Designing a minibinder against CheD

A cysteine in a glycine-rich loop marks the binding site on this target, the probable chemoreceptor glutamine deamidase CheD from Bacillota. Loops bearing several phenylalanines lie nearby. All structures and binding outcomes described here come from computation, and none has been measured.

Target sequence: MDYLVGIGEYRIADAPSTVTTRGLGSCVGVIIYDCSRRAGGLAHVMLPNSKDFSTFTNPYKFADLAVPALHRELCLKGCSYMQAKIAGGAKMFTFSSDRSGFDIGMRNIEQVRRVLSELGVPLVASDVGGSWGRTVILNTETGITQVRTVGRGESEL

Starting binder: MIKKILKKVKKARKEFEKSMKKIDKILEKAGNSKSNKALRMIFLADSSEVLAKFNEIEEILKKKLQ

The predicted pose of the binder on its target:
């Protein structure tokens, strides 16, 4: 089974399924995987903190809401030994200087790291920053995360 | 046909980038209220995702030219 995850979505899956998210710019793909269960999930977060907004219709665009939700669903599935990997958080526009608060990619990375730490989920690998788009693929059978980076080829986490 | 399509996609991407830069300057000048900062944050995040999609499409087309 091959699942696709869009902006503000997350998906959990079991072996032998794959979970893919494409078109990561400043968004961060957050993977949580339990190797003993051979189960995991992928979230595509767009914005760091729901508290910066007075109203919103999709809570899972936000790192502070999506990452705990993904973790909670995996816990309910019986996953008790989870590790995280992240990719994305690029600075796609040169005109958006890193003046405080407007490097959204960096803010997403920082918030995701903070939330994972609060949940007690160790972050064991990352492929973040830069200025290029990424596609992330989680293979639940192997636990391998493939990152395809525009203009830079492929890597594994 | 693929080369012509790729050229048009690149042109569209460049025009998109120019427009986003102009809009960001307008948003910056609007001031630093909580609502203006939130609007600018959404604008930059969504626009970054659109630019990432342009990059993906261009890479697919480039591979077909190989």
């Amino acid at each position: 089974m091959d699942y696709l995850v869009g902006i503000g979505e997350y998906r959990i899956a079991d072996a032998p399924s794959t979970v893919t998210t494409r078109g990561l710019g400043s968004c961060v793909g957050v993977i949580i995987y339990d190797c003993s269960r051979r189960a995991g999930g992928l979230a595509h977060v767009m914005l760091p903190n729901s508290k910066d907004f007075s109203t919103f219709t999709n809570p899972y665009k936000f790192a502070d809401l999506a990452v705990p939700a993904l973790h909670r669903e995996l816990c309910l599935k019986g996953c008790s030994y989870m590790q995280a990997k992240i990719a994305g958080g690029a600075k796609m526009f040169t005109f958006s200087s890193d003046r405080s608060g407007f490097d959204i990619g960096m803010r997403n990375i920082e918030q995701v790291r903070r939330v994972l730490s609060e949940l007690g989920v160790p972050l064991v690998a990352s492929d973040v920053g830069g200025s290029w788009g990424r596609t992330v693929i989680l293979n639940t059978e192997t636990g391998i995360t493939q990152v395809r980076t525009v203009g830079r080829g492929e890597s594994e986490l | 046909m693929i080369k012509k399509i790729l050229k048009k996609v690149k042109k569209a991407r460049k025009e998109f980038e120019k427009s986003m830069k102009k809009i960001d300057k307008i948003l910056e000048k609007a001031g630093n209220s909580k609502s203006n900062k939130a609007l600018r944050m959404i604008f930059l995040a969504d626009s970054s995702e659109v630019l990432a999609k342009f990059n993906e499409i261009e890479e697919i087309l480039k591979k077909k030219l190989q």

The binder has 66 residues and meets the target through two helices. Helix 2 runs across the site and supplies most of the contacts, while helix 1 leans on the target's Phe93 and Phe95. Each trial applies a pair of mutations to the baseline, the best design so far, and is compared with it. Mutated residues always belong to the binder.

Trial 1. Lys37 goes to Asn and Asn55 to Gln, both on helix 2. Lys37 rests against the target's Phe102, and Asn55 against its Val150. The pair is predicted to stabilize the complex. Asn37 keeps the Phe102 contact, while Gln55 adds contact with the target's Trp132 and hydrogen bonds to the backbone of Ser131 and Gly133. Binder Glu59 also gains a bond to the target's Gly151 backbone. Glutamine's extra methylene plausibly brings its amide within reach of the loop, though neither mutation is tested alone. Both enter the baseline.

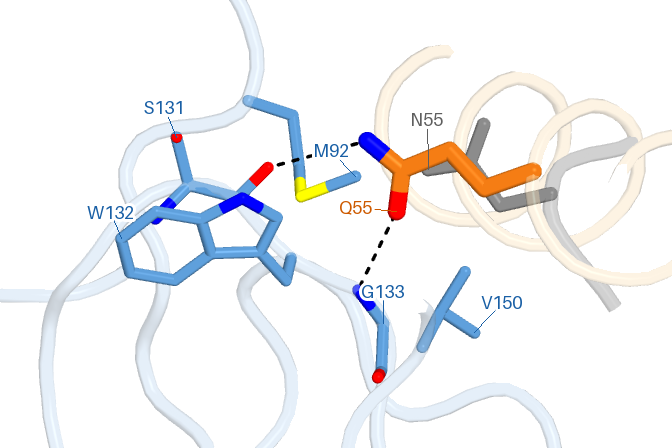
Asn55 to Gln beside the target's Ser131, Trp132, Gly133 and Val150, with the old side chain in gray, the new one in orange and target residues in blue. The close-ups each come from a single predicted structure, whose polar contacts are dashed; the text goes by what most predictions agree on, which may be fewer bonds.

Trial 2. Leu51 goes to Asn and Gln55 to Val. Leu51 lies against the target's Met92 and Phe93, and Gln55 bonds to its Ser131 and Gly133 backbone. Think of this pair as a large downgrade to predicted binding. Asn51 retains only Phe93, and Val55 only Val150. Valine has no side-chain amide to offer the loop, and asparagine probably suits the greasy Met92 surface poorly, so either could contribute. The baseline stays.

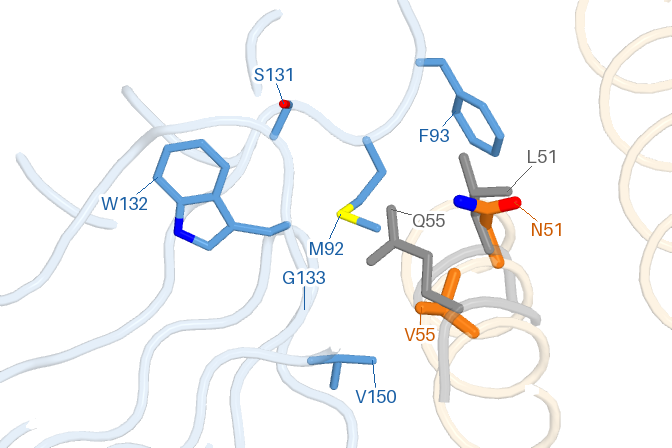
Gln55 to Val and Leu51 to Asn, with the target's Met92, Phe93, Ser131 and Gly133.

Trial 3. Arg40 goes to Val and Glu49 to Leu, both on helix 2. Arg40 touches the target's Phe102. Glu49 meets the target's Ile7 and Cys27, and hydrogen-bonds to His44 and the backbone of Gly25 and Cys27. With these mutations built in, the target is expected to find the binder a much looser partner. Val40 still reaches Phe102, but Leu49 keeps only Ile7. Backbone amides in a loop like this can cradle a carboxylate, which suggests why a hydrocarbon side chain fits badly.

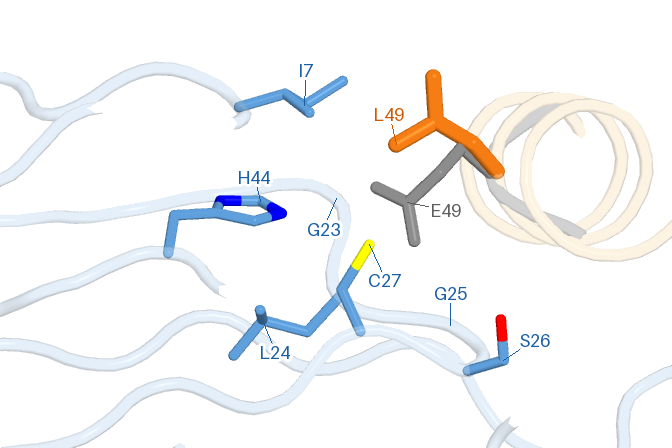
Glu49 to Leu, with the target's Ile7, Gly25, Cys27 and His44.

Trial 4. Lys34 goes to Trp and Gln55 to Phe. Lys34, early in helix 2, bonds to the target's Lys51 backbone and lies along Asp52 and Phe53, while Gln55 holds the target's Ser131 to Gly133 loop. Following these mutations, the modelled complex shows greatly impaired binding. Trp34 adds contact with the target's Ser54 but loses the backbone bond, and Phe55 leaves the loop for Met92. Both rings replace hydrogen bonds with bulk, probably a poor exchange.

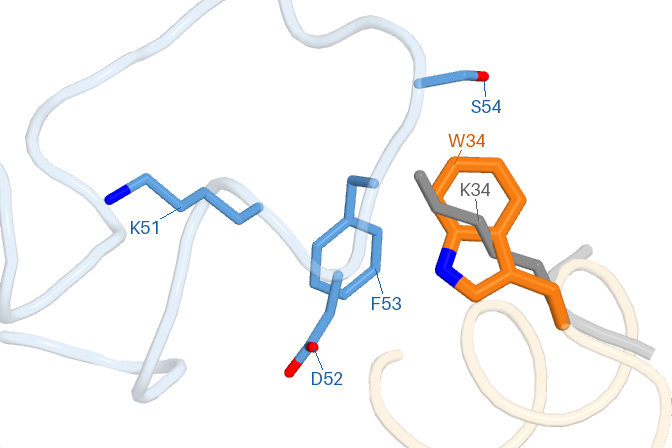
Lys34 to Trp, with the target's Lys51, Asp52, Phe53 and Ser54.

Trial 5. Asn37 goes to Thr and Glu59 to Met. Asn37 touches the target's Phe102, and Glu59, late in helix 2, meets its Val150 and bonds to the Gly151 backbone. In silico, the pair should lower affinity. Thr37 and Met59 keep the nonpolar contacts, but the Gly151 bond disappears, as does the bond from binder Lys34 to target Lys51. These losses may matter, although the cost cannot be assigned to either mutation.

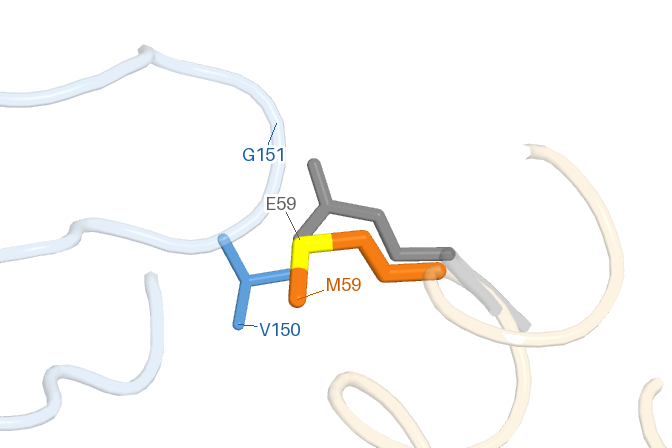
Glu59 to Met, with the target's Val150 and Gly151.

Trial 6. Ala38 goes to Glu and Ser47 to Tyr. These small helix 2 residues sit against the target's Phe53 and Phe93, respectively. The variant's computed affinity sinks far below the baseline. Both contacts persist, and Glu38 even forms hydrogen bonds with the target's Ser54. However, binder Phe16 loses Phe93, and binder Lys34 loses the target's Lys51 and Asp52. The larger side chains may be displacing their neighbors from the target.

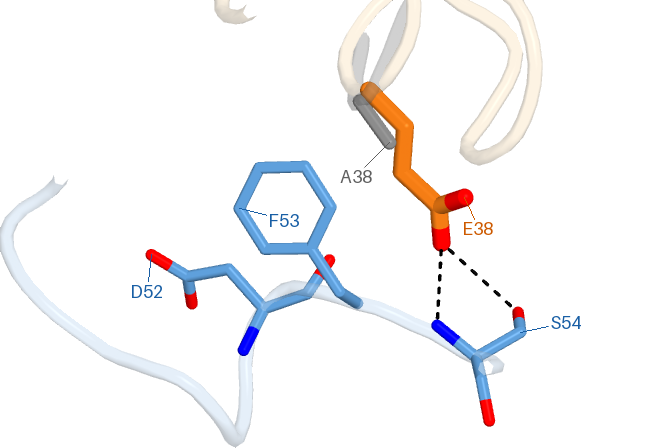
Ala38 to Glu, with the target's Asp52, Phe53 and Ser54.

Trial 7. Arg40 goes to Phe and Glu49 to Met. Arg40 lies on the target's Phe102, and Glu49 bonds to its Gly25, Cys27 and His44. The predicted outcome is a less stable complex. Phe40 keeps Phe102 and adds the target's Arg99, whereas Met49 touches only Ile7. Methionine is flexible, but like leucine it lacks a carboxylate, which is a likely reason it fails to engage the cysteine loop.

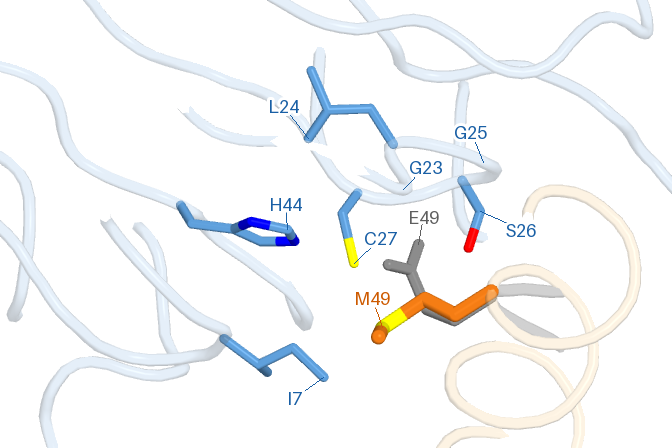
Glu49 to Met, with the target's Ile7, Gly25, Cys27 and His44.

Trial 8. Met20 goes to Trp and Glu49 to Leu. Met20, on helix 1, spans the target's Phe93 and Phe95, while Glu49 sits at its cysteine loop. This counts as a major downgrade to modelled binding. Trp20 touches both rings, but binder Lys21 and Asp24 lose Phe95. Leu49 meets the target's Ile7 and Gly23 without hydrogen bonds. Replacing Glu49 has now fared badly alongside three different mutations, which points to the glutamate, though the bulky tryptophan may add to the cost.

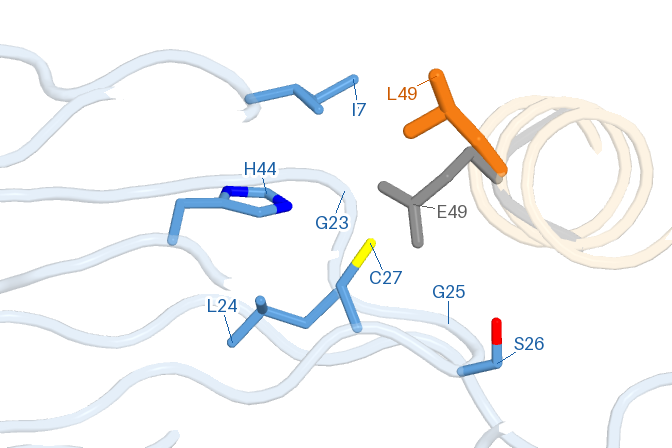
Glu49 to Leu, with the target's Ile7, Gly23, Gly25 and Cys27.

Trial 9. Arg40 goes to Asn and Leu44 to Ala. Both contact the target's Phe102 from helix 2, and Leu44 also reaches Phe95. The target is predicted to find this binder a looser partner. Asn40 only grazes the target's Gly101 and Phe102, and Ala44 loses Phe95. Binder Asn37 and Met41 also slip off Phe102. Shortening both side chains probably leaves this aromatic patch poorly covered.

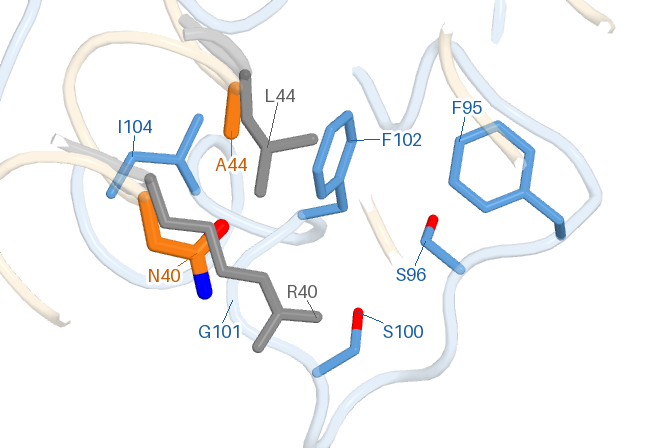
Leu44 to Ala and Arg40 to Asn, with the target's Phe95, Gly101 and Phe102.

Trial 10. Leu44 goes to Tyr and Ala52 to Gly. Leu44 bridges the target's Phe95 and Phe102, and Ala52 lightly brushes its Gly23 to Gly25 stretch, Met92 and Gly133. After these mutations, computed binding is severely impaired. Tyr44 trades Phe95 for the target's Ser96, and Gly52 merely skims Met92. Binder Lys34, Glu49 and Gln55 all lose hydrogen bonding. Tyrosine may fit poorly where leucine sat, and glycine both removes surface and tends to weaken a helix.

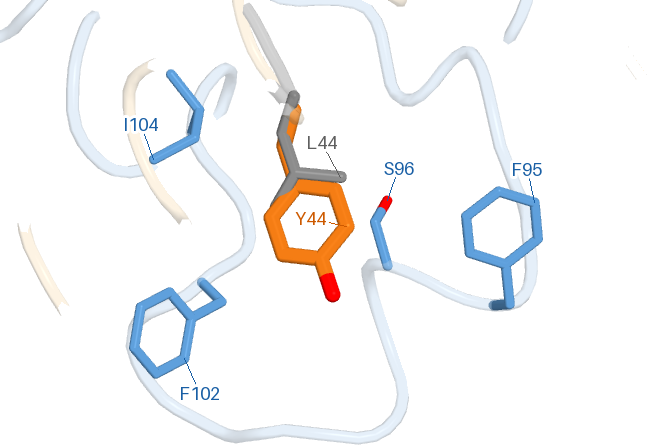
Leu44 to Tyr, with the target's Phe95, Ser96 and Phe102.

Trial 11. Leu51 goes to Ala and Ala52 to Val. Leu51 contacts the target's Met92 and Phe93, while Ala52 makes only glancing contact around its Gly23, Met92 and Gly133. In silico, the pair should raise affinity. Ala51 keeps both partners, Val52 settles against Gly23, Met92 and Gly133, and binder Glu17 gains Phe93. Valine plausibly fills space that alanine left, perhaps helped by its smaller neighbor. Glu49 loses its hydrogen bonds while staying against the target's Ile7 and Cys27, so those bonds alone cannot explain its apparent value. Both mutations join the baseline.

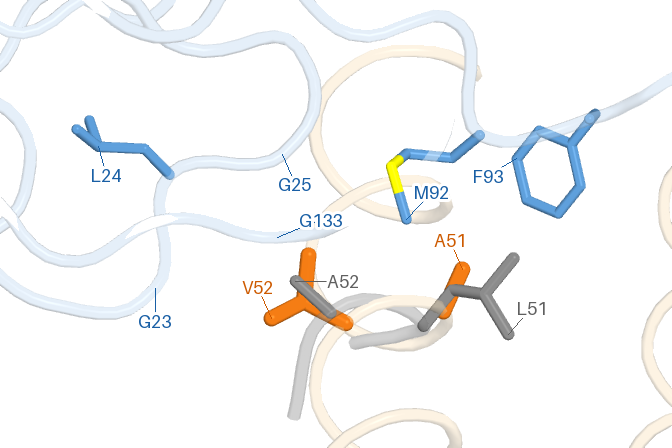
Ala52 to Val and Leu51 to Ala, with the target's Gly23, Met92, Phe93 and Gly133.

Trial 12. Ser47 goes to Ala and Glu59 to Ser. Ser47 touches the target's Phe93, and Glu59 now contacts only its Val150. The variant's predicted affinity stays about level with the baseline. Ala47 preserves the Phe93 contact, while Ser59 is only just within reach of the target's Val150 and Gly151. This suggests that neither the hydroxyl at 47 nor the long side chain at 59 is essential. Neither mutation is kept.

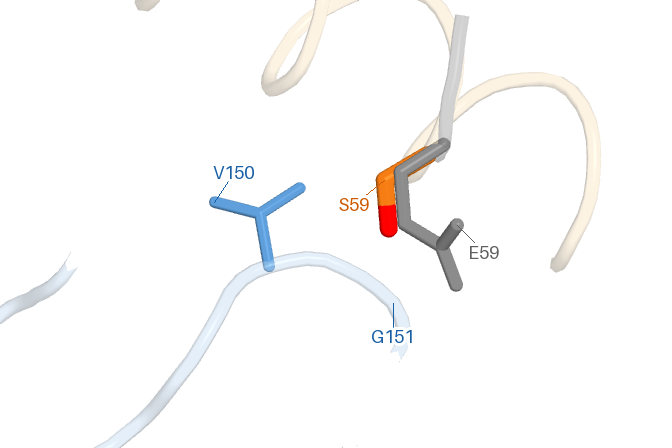
Glu59 to Ser, with the target's Val150 and Gly151.

Trial 13. Lys34 goes to Met and Ser48 to Thr. Lys34 bonds to the target's Lys51 backbone beside Asp52 and Phe53, and Ser48, midway along helix 2, touches its Met92. In the model, the pair destabilizes the complex. Met34 keeps Asp52 and Phe53 but loses the bond. Thr48 adds the target's Phe93 and a hydrogen bond to Ser26. Losing an amine near the acidic Asp52 may outweigh those gains, or threonine's extra methyl may crowd the site.

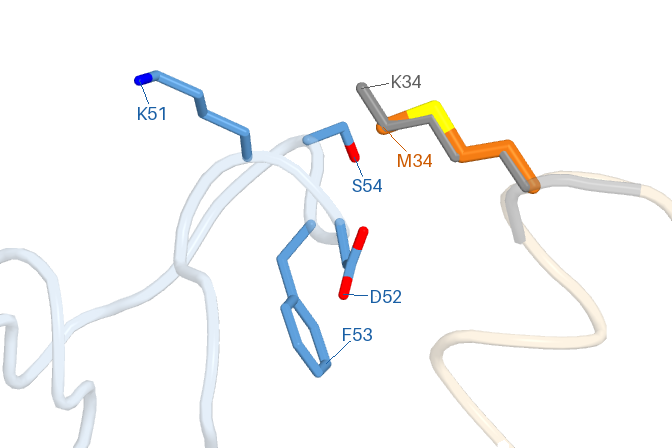
Lys34 to Met, with the target's Lys51, Asp52 and Phe53.

Trial 14. Asn37 goes to Ile and Ala51 to Lys. Asn37 sits by the target's Phe102, and Ala51 by its Met92 and Phe93. Think of this pair as roughly neutral for predicted binding. Ile37 keeps Phe102, and Lys51 on the binder keeps both partners while bonding to the Met92 backbone. Its long aliphatic stem can presumably cover the nonpolar surface, but the added bond brings no evident net benefit. The baseline is unchanged.

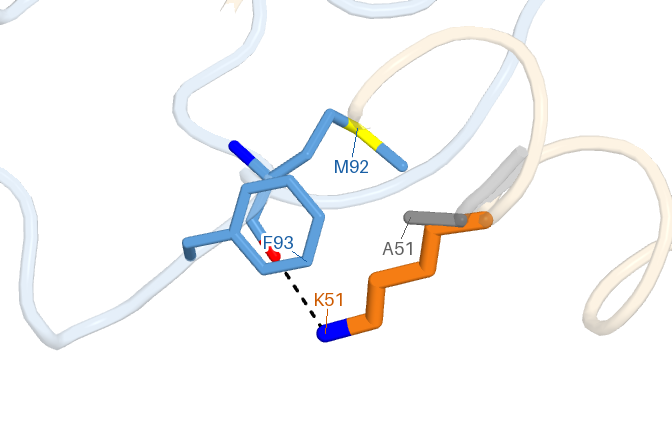
Ala51 to Lys, with the target's Met92 and Phe93.

Trial 15. Leu44 goes to Phe and Val52 to His. Leu44 nestles among the target's Phe95, Phe102 and Ile104, and Val52 against its Gly23, Met92 and Gly133. The target should, by prediction, find this binder a looser partner. Phe44 gains the target's Phe93 and Ser96 but gives up Ile104, and His52 exchanges Met92 for Gly25. Flat rings may fill these spaces less well than branched aliphatic side chains do.

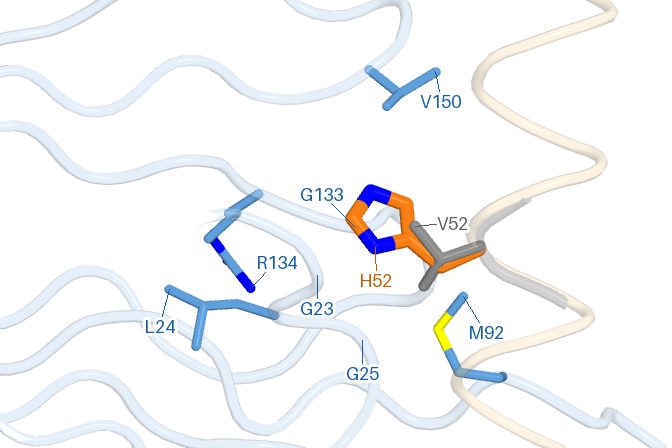
Val52 to His, with the target's Gly23, Gly25, Met92 and Gly133.

Trial 16. Glu28 goes to Gly and Ala38 to Trp. Glu28, on helix 1, has no lasting contact with the target, while Ala38 faces its Phe53. With these mutations, the complex shows sharply impaired binding in the model. Gly28 remains off the interface and Trp38 still meets Phe53, but binder Lys34 loses that ring and binder Glu17 loses Phe93. As with glutamate in trial 6, position 38 may lack room for a large residue, though glycine could also weaken helix 1.

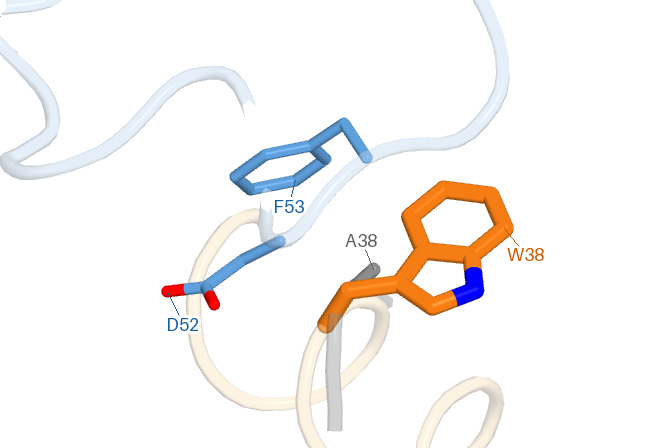
Ala38 to Trp, with the target's Asp52 and Phe53.

Trial 17. Asn32 goes to Asp and Ala51 to Lys. Asn32, in the loop between the helices, makes no steady contact, and Ala51 touches the target's Met92 and Phe93. In silico, the pair should leave affinity about the same. Asp32 stays clear of the target, binder Lys51 again bonds to the Met92 backbone, and binder Glu49 regains its bond to the target's Gly25. Together with trial 14, this suggests that lysine is tolerated here without being an advantage. Neither mutation is adopted.

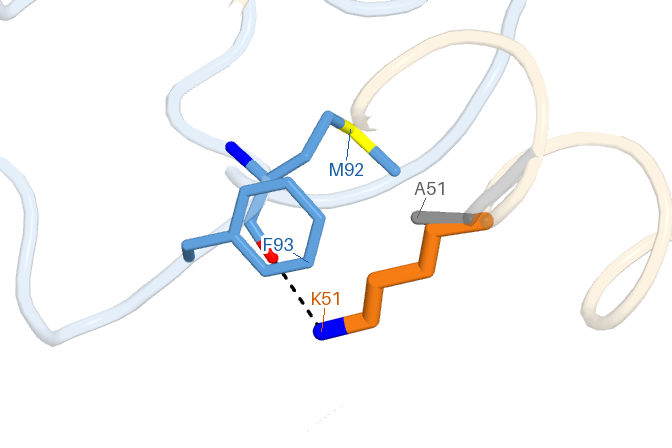
Ala51 to Lys, shown against the target's Met92 and Phe93.

Trial 18. Met20 goes to Leu and Ser48 to Met. Met20 lies across the target's Phe93 and Phe95, and Ser48 against its Met92. The variant's expected affinity falls below the baseline. Leu20 keeps both rings and Met48 adds the target's Ser26 and Phe93, while binder Phe16 loses Phe93. The contacts do not clearly explain the drop, although a larger residue at 48 may crowd the interface.

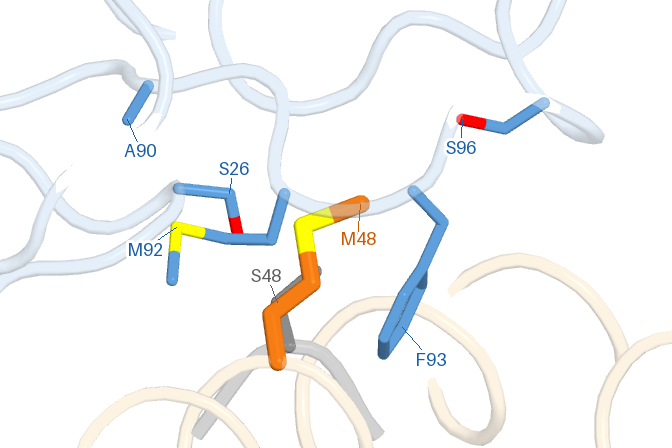
Ser48 to Met, with the target's Ser26, Met92 and Phe93.

Trial 19. Lys21 goes to Tyr and Ser48 to Leu. Lys21, on helix 1, touches the target's Phe95, and Ser48 its Met92. The computed outcome is a destabilized complex. Tyr21 adds the target's Ser96, binder Asp24 bonds to Ser96 and Ser97, and Leu48 spreads over the target's Ser26, Lys91, Met92, Phe93 and Phe95. Meanwhile binder Met20, Arg40 and Ser47 each lose a phenylalanine partner. Threonine, methionine and leucine at 48 all accompany a decline, which suggests limited room there.

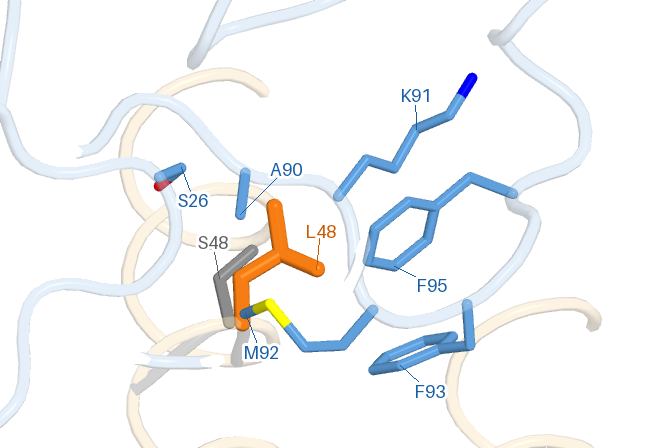
Ser48 to Leu, with the target's Ser26, Lys91, Met92, Phe93 and Phe95.

The best design overall comes from trial 11 and carries Lys37 to Asn, Leu51 to Ala, Ala52 to Val and Asn55 to Gln. It is predicted to bind far better than the starting design, and its interface is modelled with confidence.

Final binder: MIKKILKKVKKARKEFEKSMKKIDKILEKAGNSKSNNALRMIFLADSSEVAVKFQEIEEILKKKLQ

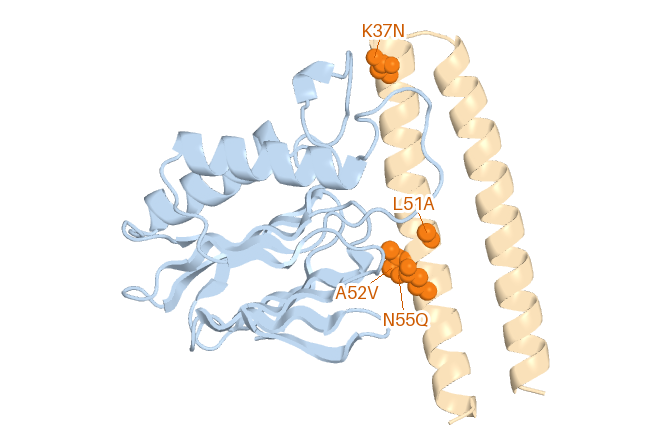
The final complex, with the target in pale blue, the binder in pale orange and side chains that differ from the start as orange spheres.

The predictions favor a binder that covers the target's aromatic loops with well-fitted nonpolar side chains. On helix 2, Leu44 and Met41 cover the target's Phe102 and Ile104, with Leu44 also reaching Phe95, and Ile42 meets Phe53. Met20 on helix 1 spans the target's Phe93 and Phe95. Valine suits binder position 52, against the target's Gly23, Met92 and Gly133, alongside alanine or lysine at 51.

The favored polar residues are Gln55 for the target's Ser131 and Gly133 backbone, Glu49 at its cysteine loop, and Lys34 beside its Lys51 and Asp52. Binder positions 38, 47 and 48 appear to need small side chains, while 32, 37 and 59 accept some substitutions. Because every mutation is tested in a pair, these preferences remain inferences. They argue against nonpolar replacements at 34, 49 and 55, against rings or shortened side chains at 44 and 52, and against adding bulk simply to touch more of the target.